User: The target is an acetyltransferase (GNAT) domain protein from Pseudomonadota.

Target sequence: MLRALIERARLQQVHVLVGGIDATNAGSVALHRKLGFLHAGTITQAGFKFGRWLDLAFYQLTLDTPLRPVDG

Starting antibody Fv, numbered sequentially along each chain: VH: QVQLVQSGAEVKKPGSSVKVSCKASGGSFRVYTIGWVRQAPGQGLEWVGSVFPPLGIKNYARKFQGRVTITADKSSNIAYMELTSLRFEDTAVYYCARANLVSLGDDEWAPGFAGDVWGQGTTVTVSS VL: QSALTQPPSASGSPGQSVTISCTGTYNDVVDLDYVSWYQQHAGKVPKLMIFEVSKRPSGVPDRFSGSKSGNTASLTVSGLQAEDEADYYCSSSDIVTLRAVFGGGTKLTVL

Predicted structure:
């Protein structure tokens, strides 16, 4: 579940969570946007499922963690 | 078939820097994570860091944070690892490897690291 | 010190099965859902044998299998052959932090 990954990212002090989804999956695209993800890029024919190549739309969520960032 | 060809061996003094290159031959970095893994003499494999060139996403092992920079030049299909402030314990063979996206299920993928193609390795010797 | 612990050695006779373990050594830091296994013969580059716990790359014989239970991933080599003598490394890839870690390696000897 995408919300569980977001919670895990906060607990692990991650600043940016990244995921790629089927670019034609309007429901998944809508869910990512609803949860505050922004489109970061689309890579053509980057995934394979159901016997076909999929264009992957990559989304990123910028989090407010770490609360005390350090140089990196 | 894709091959990763790395730059040649380096002998360096402590406190200096080294930059190792990794060129994809017969393919490109379009959809792959490029990772760097080192192996000190008689020791195991140690992950140094990775870059996902399509998005410029970079991650480093905590022990190398601040000393390592991993980059990729998509126009030349060359990835680089630069390690600064070299110490005697940085003596190792440095490998580059490429990895496919990791499937998360539910039609979602992430840039993870499972290296399916490896470069030949670059020996870096830190000696005074 | 690796977050993944492997036995330093394992052995078996030709035709037997050998299982190599890979155990997380810190609380919930290590994600065993994305474990890979690598074979490395002396003087050679590592070769991916298993990824995503139990998947085999093309060209890897099905006598190499992977599994996990609890905080331990396992590589099983069945029908052991002389050419299986090598070092074996597990690795975990964290899909949230995008970091990875290797186990310390296991030297497999074929008797």
């Amino acid at each position: 579940m995408l919300r569980a990954l977001i919670e895990r990212a906060r607990l692990q002090q991650v600043h940016v969570l990244v995921g790629g989804i089927d670019a034609t999956n309007a429901g998944s695209v809508a869910l990512h946007r609803k949860l505050g993800f922004l489109h970061a890029g689309t890579i053509t024919q980057a995934g394979f499922k159901f016997g076909r190549w999929l264009d992957l739309a990559f989304y990123q969520l910028t989090l407010d963690t770490p609360l005390r960032p350090v140089d990196g | 078939q894709v091959q990763l060809v790395q730059s040649g061996a380096e002998v360096k003094k402590p406190g200096s820097s080294v930059k190792v290159s990794c060129k994809a031959s017969g393919g490109s970095f379009r959809v792959y994570t490029i990772g760097w893994v080192r192996q000190a003499p008689g020791q195991g494999l140690e992950w140094v860091g990775s870059v996902f060139p399509p998005l410029g996403i970079k991650n480093y092992a905590r022990k190398f944070q601040g000393r390592v920079t991993i980059t990729a030049d998509k126009s030349s299909n060359i990835a680089y690892m630069e390690l600064t402030s070299l110490r005697f314990e940085d003596t190792a063979v440095y490998y580059c490897a490429r990895a496919n996206l990791v499937s998360l299920g539910d039609d979602e993928w992430a840039p993870g690291f499972a290296g399916d193609v490896w470069g030949q390795g670059t020996t870096v010797t830190v000696s005074s | 010190q690796s977050a993944l612990t492997q036995p330093p050695s394992a052995s078996g006779s030709p035709g037997q099965s050998v299982t190599i373990s890979c155990t997380g050594t810190y609380n919930d830091v290590v994600d065993l859902d994305y474990v890979s296994w690598y074979q490395q013969h002396a003087g050679k580059v590592p070769k991916l044998m298993i990824f995503e716990v139990s998947k085999r790359p093309s060209g890897v014989p099905d006598r190499f299998s992977g599994s996990k239970s609890g905080n331990t991933a396992s590589l099983t080599v069945s029908g052991l052959q002389a050419e299986d003598e090598a070092d074996y490394y597990c690795s975990s890839s964290d899909i949230v932090t995008l970091r990875a870690v290797f186990g310390g390696g296991t030297k497999l000897t074929v008797l």

Expert: Every structure and outcome here is predicted; none comes from measurement.

User: Is heavy-chain I57R+D107S with light-chain D94P deleterious to binding?

Expert: Yes, it is predicted to be deleterious. In the parent sequence, I57 rests against target V18, D107 pairs with target K49, and D94 engages target R8 and Q12. Removing both acids may cost their salt bridges, but the design has no reliable pose to check.

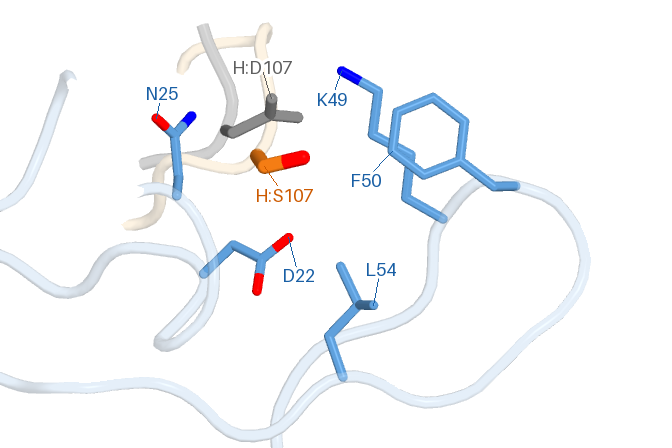
Heavy-chain D107S near target D22, N25 and K49, with the old side chain gray, the new one orange and target residues blue. These views use one predicted model apiece and draw its polar contacts as dashes; the description keeps to bonds found in a majority of the models.

User: I'm worried heavy-chain R30L+S103G+W109F might wreck binding. Should I be?

Expert: Yes, binding is predicted to worsen. R30 normally touches target I43 and hydrogen-bonds to the target T44 backbone, W109 meets target G20 and L56, and S103 has no stable partner. The new arrangement is uncertain, so no single mutation takes the blame.

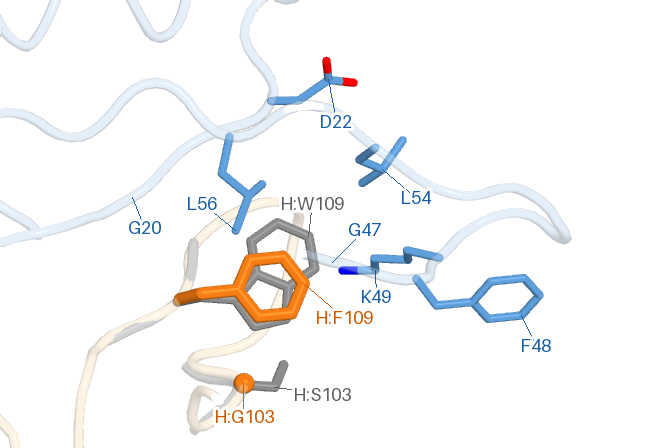
Heavy-chain W109F+S103G with target G20, K49 and L56.

User: Assume heavy-chain R30W+L55E and light-chain D94T are introduced. Is binding predicted to drop?

Expert: Yes, it's predicted to drop sharply, with no dependable pose. L55E puts a charge where leucine lies against target A40 and F58, which is plausibly costly. The R30 hydrogen bond and D94 salt bridge are also at risk.

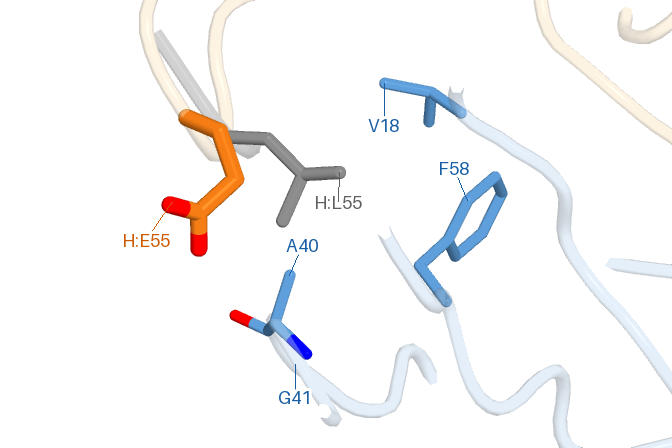
Heavy-chain L55E, overlaid on the earlier design's pose, with target A40 and F58.

User: Is heavy-chain L101V+E108V with light-chain V96F deleterious?

Expert: Yes, severely so in the prediction, and the new contacts are unresolved. The valines may lose L101's contact with target F58 and E108's hydrogen bond to target H32. Phenylalanine may also crowd the space V96 fills among target R8, A9, V14 and L17.

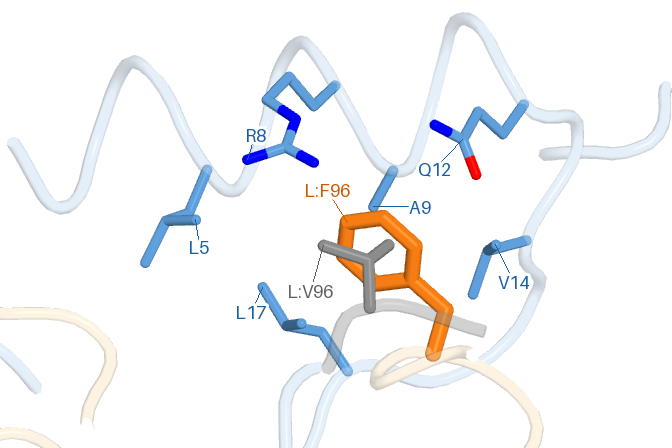
Light-chain V96F with target R8, A9, V14 and L17.

User: Should I worry about heavy-chain V31Y?

Expert: No, it seems to leave predicted binding alone. Both side chains sit against target A46 from CDR-H1, so the larger ring finds no additional partner. The parent sequence keeps valine.

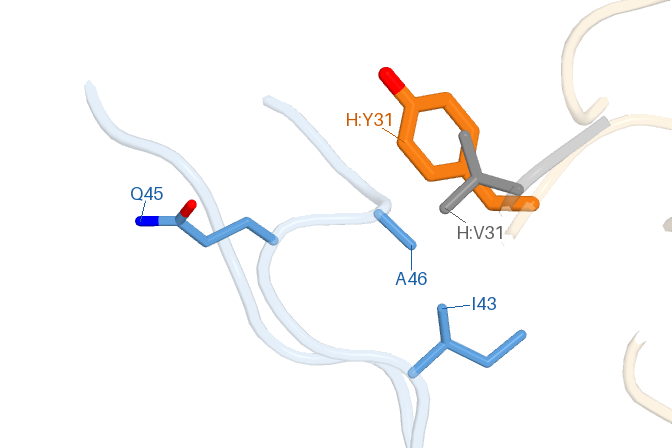
Heavy-chain V31Y with target I43, Q45 and A46.

User: Suppose heavy-chain A110K is introduced. Does binding drop?

Expert: No, it's predicted to stay level, and the mutation isn't kept. Alanine in CDR-H3 grazes target V18, whereas lysine hydrogen-bonds to its backbone. Heavy-chain G105 and D106 gain hydrogen bonds to target K49, and heavy-chain D107 gains one to target D22. However, D107 loses its packing and salt bridge with K49, and heavy-chain E108 leaves target I21, so the changes may cancel.

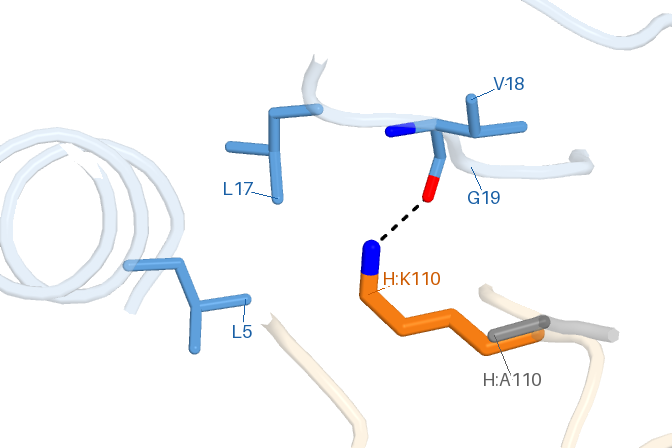
Heavy-chain A110K with target L17, V18 and G19.

User: Is heavy-chain D107R with light-chain D94G deleterious?

Expert: Yes, predicted binding is much worse. Arginine replaces the acid paired with target K49, inviting repulsion, while glycine removes the side chain that holds target R8 and Q12. Without a trustworthy pose, either explanation remains an inference.

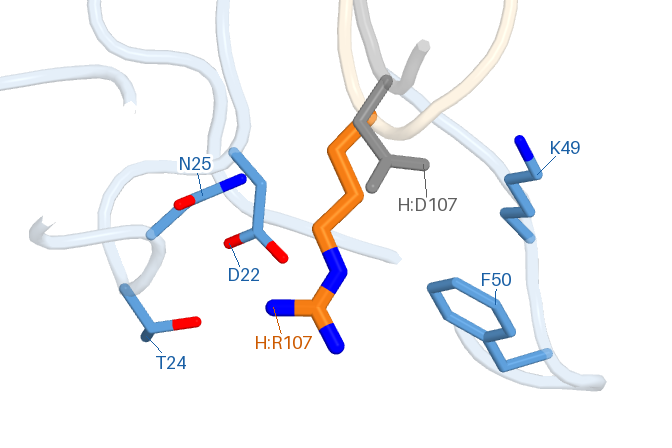
Heavy-chain D107R with target D22, N25 and K49.

User: I'm worried heavy-chain L101F might hurt. Should I be?

Expert: Yes, binding is predicted to worsen. This CDR-H3 leucine lies against target F58. The phenylalanine cannot be placed reliably, but as the only mutation it suggests that shape matters here as well as hydrophobicity.

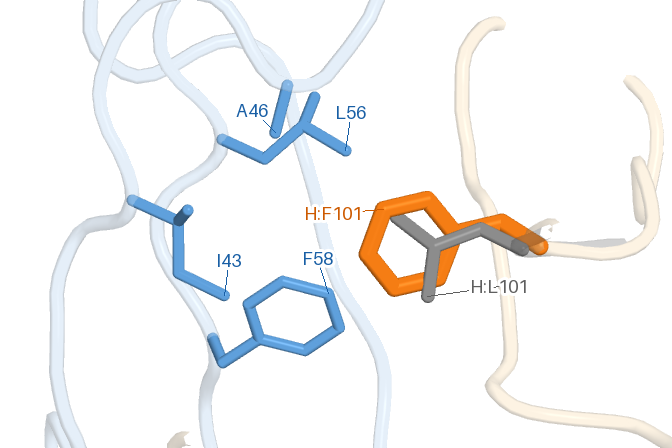
Heavy-chain L101F with target I43, L56 and F58.

User: With heavy-chain E108H+A110T and light-chain D94G, does binding drop?

Expert: Yes, it's predicted to drop, and the pose is uncertain. E108 originally contacts target I21 and H32, while A110 only brushes target V18. Every design replacing D94 so far fares worse, hinting that its salt bridge to target R8 matters, though none changes it alone.

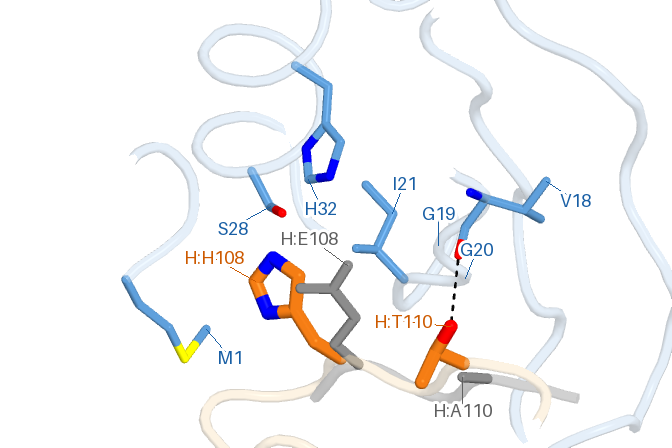
Heavy-chain E108H+A110T with target V18, I21 and H32.

User: Is heavy-chain I57Y deleterious?

Expert: No, it is predicted to be advantageous, and this design becomes the parent sequence. The CDR-H2 tyrosine preserves isoleucine's contact with target V18 and adds packing and a hydrogen bond with target Q60. A ring tipped with a hydroxyl seems suited to this partly polar patch.

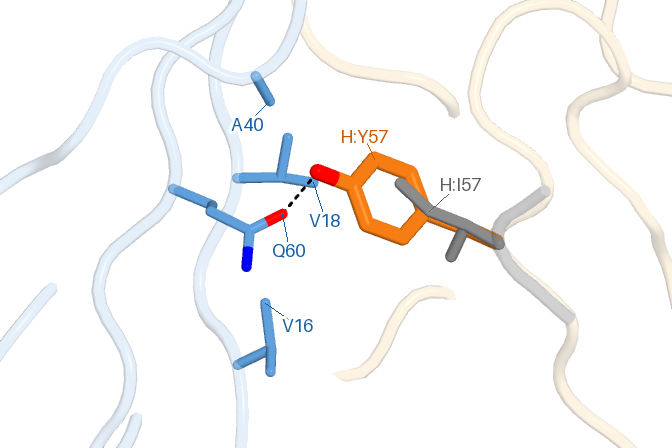
Heavy-chain I57Y with target V18 and Q60.

User: Might heavy-chain W109F with light-chain L32F+R99Y wreck binding?

Expert: Yes, binding is predicted to worsen greatly, leaving no credible pose. W109 lies against target L56 and pairs backbones with target G20. Neither light-chain residue has a stable target contact, so their aromatic replacements might disturb the loops indirectly, but the effects can't be separated.

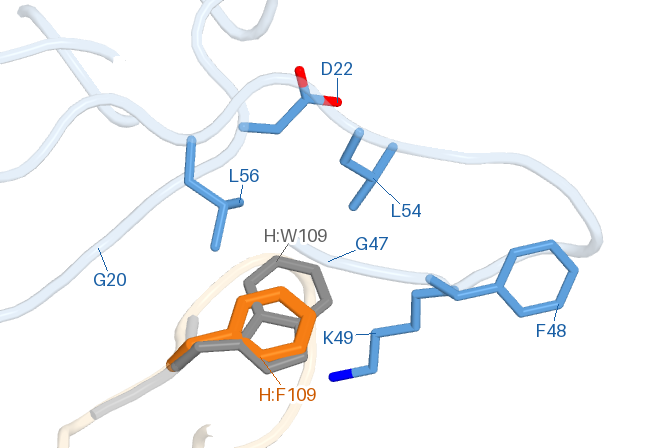
Heavy-chain W109F with target G20, F48 and L56.

User: Assume heavy-chain G105D+P111I is introduced. Is binding predicted to drop?

Expert: No, it's predicted to rise substantially, and both mutations join the parent sequence. Position 105 goes from no stable contact to brushing target M1 and K49, while position 111 shifts from target V18 to F58.

Heavy-chain S103 and L104 gain hydrogen bonds to target K49, and heavy-chain W109 settles against target G20. The heavy-chain D107 salt bridge disappears, as do contacts from heavy-chain L55 to target A40 and heavy-chain E108 to target I21. Replacing flexible glycine and rigid proline may reshape CDR-H3, though neither mutation earns the credit alone.

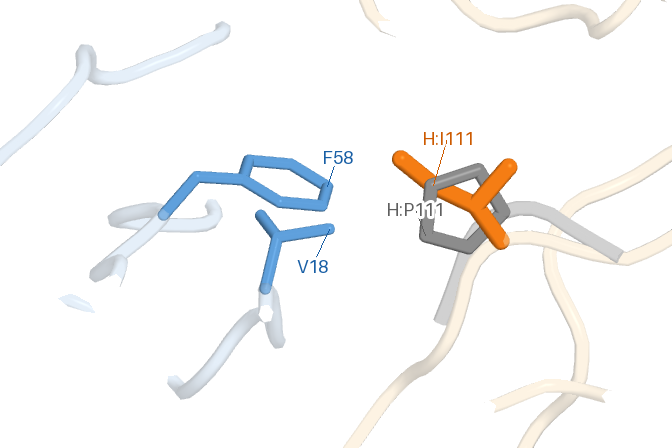
Heavy-chain P111I with target V18 and F58.

User: Is heavy-chain E108Y with light-chain L98D deleterious?

Expert: No, it is predicted to be neutral, so neither is kept. E108 has a backbone hydrogen bond to target K49, whereas tyrosine lies against target M1, L5 and G19. Light-chain position 98 skims target V18 either way. Heavy-chain D107 and W109 pick up target I21, and W109 trades target F48 for L54, apparently without net benefit.

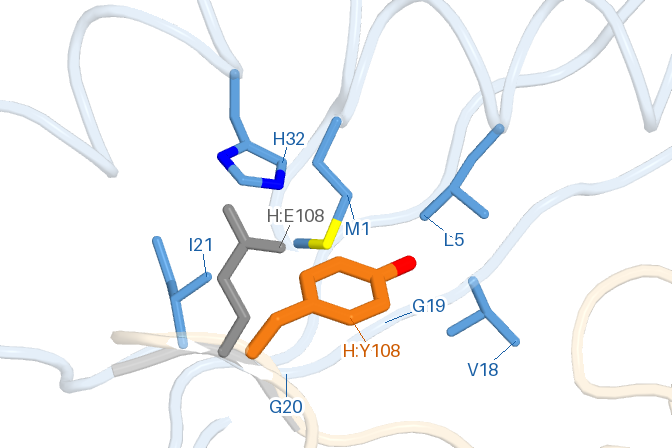
Heavy-chain E108Y with target M1, L5 and G19.

User: I'm worried about heavy-chain W109F with light-chain V30T+R99K. Should I be?

Expert: No, it should enhance predicted binding, and all three enter the parent sequence. Phenylalanine keeps the backbone bond to target G20 and contacts with target G47, K49 and L56, giving up packing against G20 and F48 while reaching L54. Heavy-chain Q65 gains contact with target G72.

Neither light-chain position steadily touches the target before or after, so the contacts don't clearly explain the gain. W109F also appears in two poorer designs, suggesting that the accompanying residues matter.

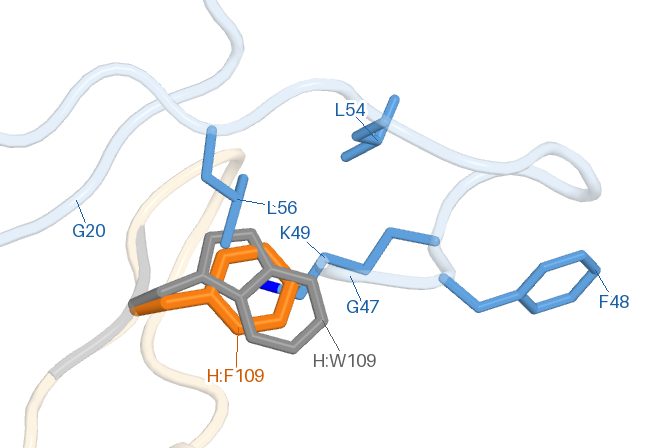
Heavy-chain W109F with target G47, K49, L54 and L56.

User: If light-chain L98Q is introduced, does binding drop?

Expert: No, it's predicted to stay level. Leucine and glutamine both merely graze target V18, which may explain why this CDR-L3 position tolerates a polar residue. Leucine stays.

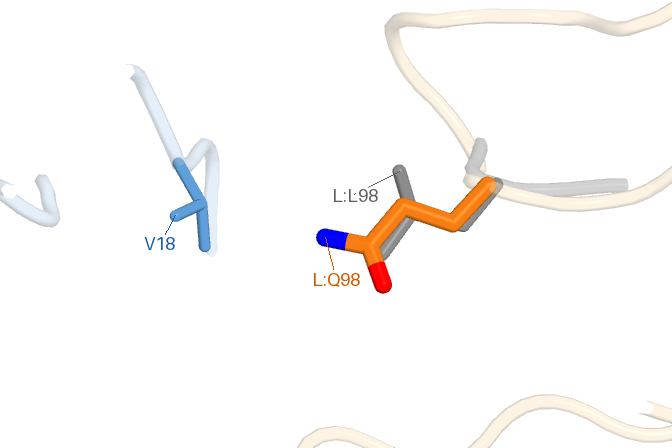
Light-chain L98Q with target V18.

User: Is heavy-chain V102L deleterious?

Expert: Yes, it is predicted to be strongly deleterious, so valine stays. Neither residue has a lasting target contact, but heavy-chain S103 loses its hydrogen bond to target K49, and heavy-chain D107 loses one to the target D22 backbone. Heavy-chain E108 and I111 gain packing against target I21 and V18, respectively. The larger side chain may push CDR-H3 out of its favored shape.

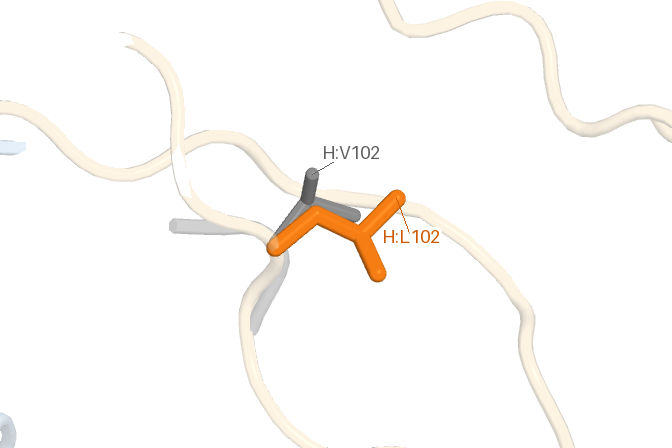
Heavy-chain V102L, with no target residue near enough to draw.

User: Which design is best overall, and what does this target want from a binder?

Expert: The best carries heavy-chain I57Y+G105D+W109F+P111I and light-chain V30T+R99K. It is predicted to bind far better than the start, with a confidently modelled interface.

Its sequence: VH: QVQLVQSGAEVKKPGSSVKVSCKASGGSFRVYTIGWVRQAPGQGLEWVGSVFPPLGYKNYARKFQGRVTITADKSSNIAYMELTSLRFEDTAVYYCARANLVSLDDDEFAIGFAGDVWGQGTTVTVSS VL: QSALTQPPSASGSPGQSVTISCTGTYNDVTDLDYVSWYQQHAGKVPKLMIFEVSKRPSGVPDRFSGSKSGNTASLTVSGLQAEDEADYYCSSSDIVTLKAVFGGGTKLTVL

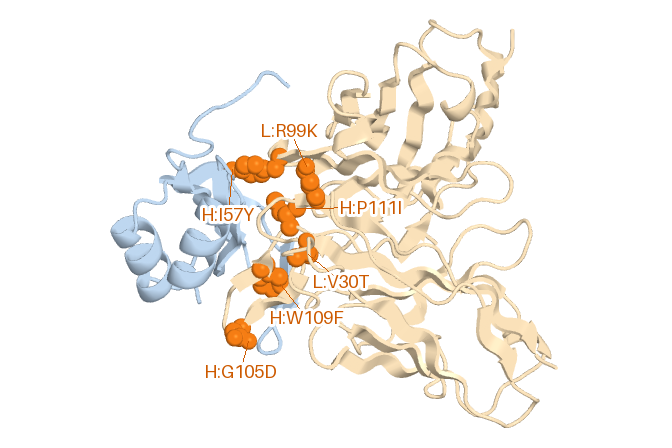
The whole final complex, with the target pale blue, the binder pale orange and side chains that differ from the start as orange spheres.

On the heavy chain, the predictions favor hydrophobic F52, P54, L55, L101 and I111 over the patch formed by target I43 and F58, with Y57 reaching target Q60 and R30 bonding to the target backbone at T44 and Q45. They favor a CDR-H3 containing D105 and I111 together, with an aromatic residue at 109 against target L54 and L56. That loop surrounds target K49 with hydrogen bonds from S103 and its own backbone, while polar D107 engages target D22, N25 and S28.

On the light chain, they favor acidic D94 facing target R8 and Q12, and compact V96 and T97 near target V14. Light-chain position 98 and heavy-chain position 31 tolerate the replacements tried.

The clearest mutations to avoid are heavy-chain L101F and V102L, both of which add bulk. Charge at heavy-chain 55, a positive charge at heavy-chain 107, a ring at light-chain 96 and loss of light-chain D94 also look unfavorable, though that evidence comes only from combined mutations.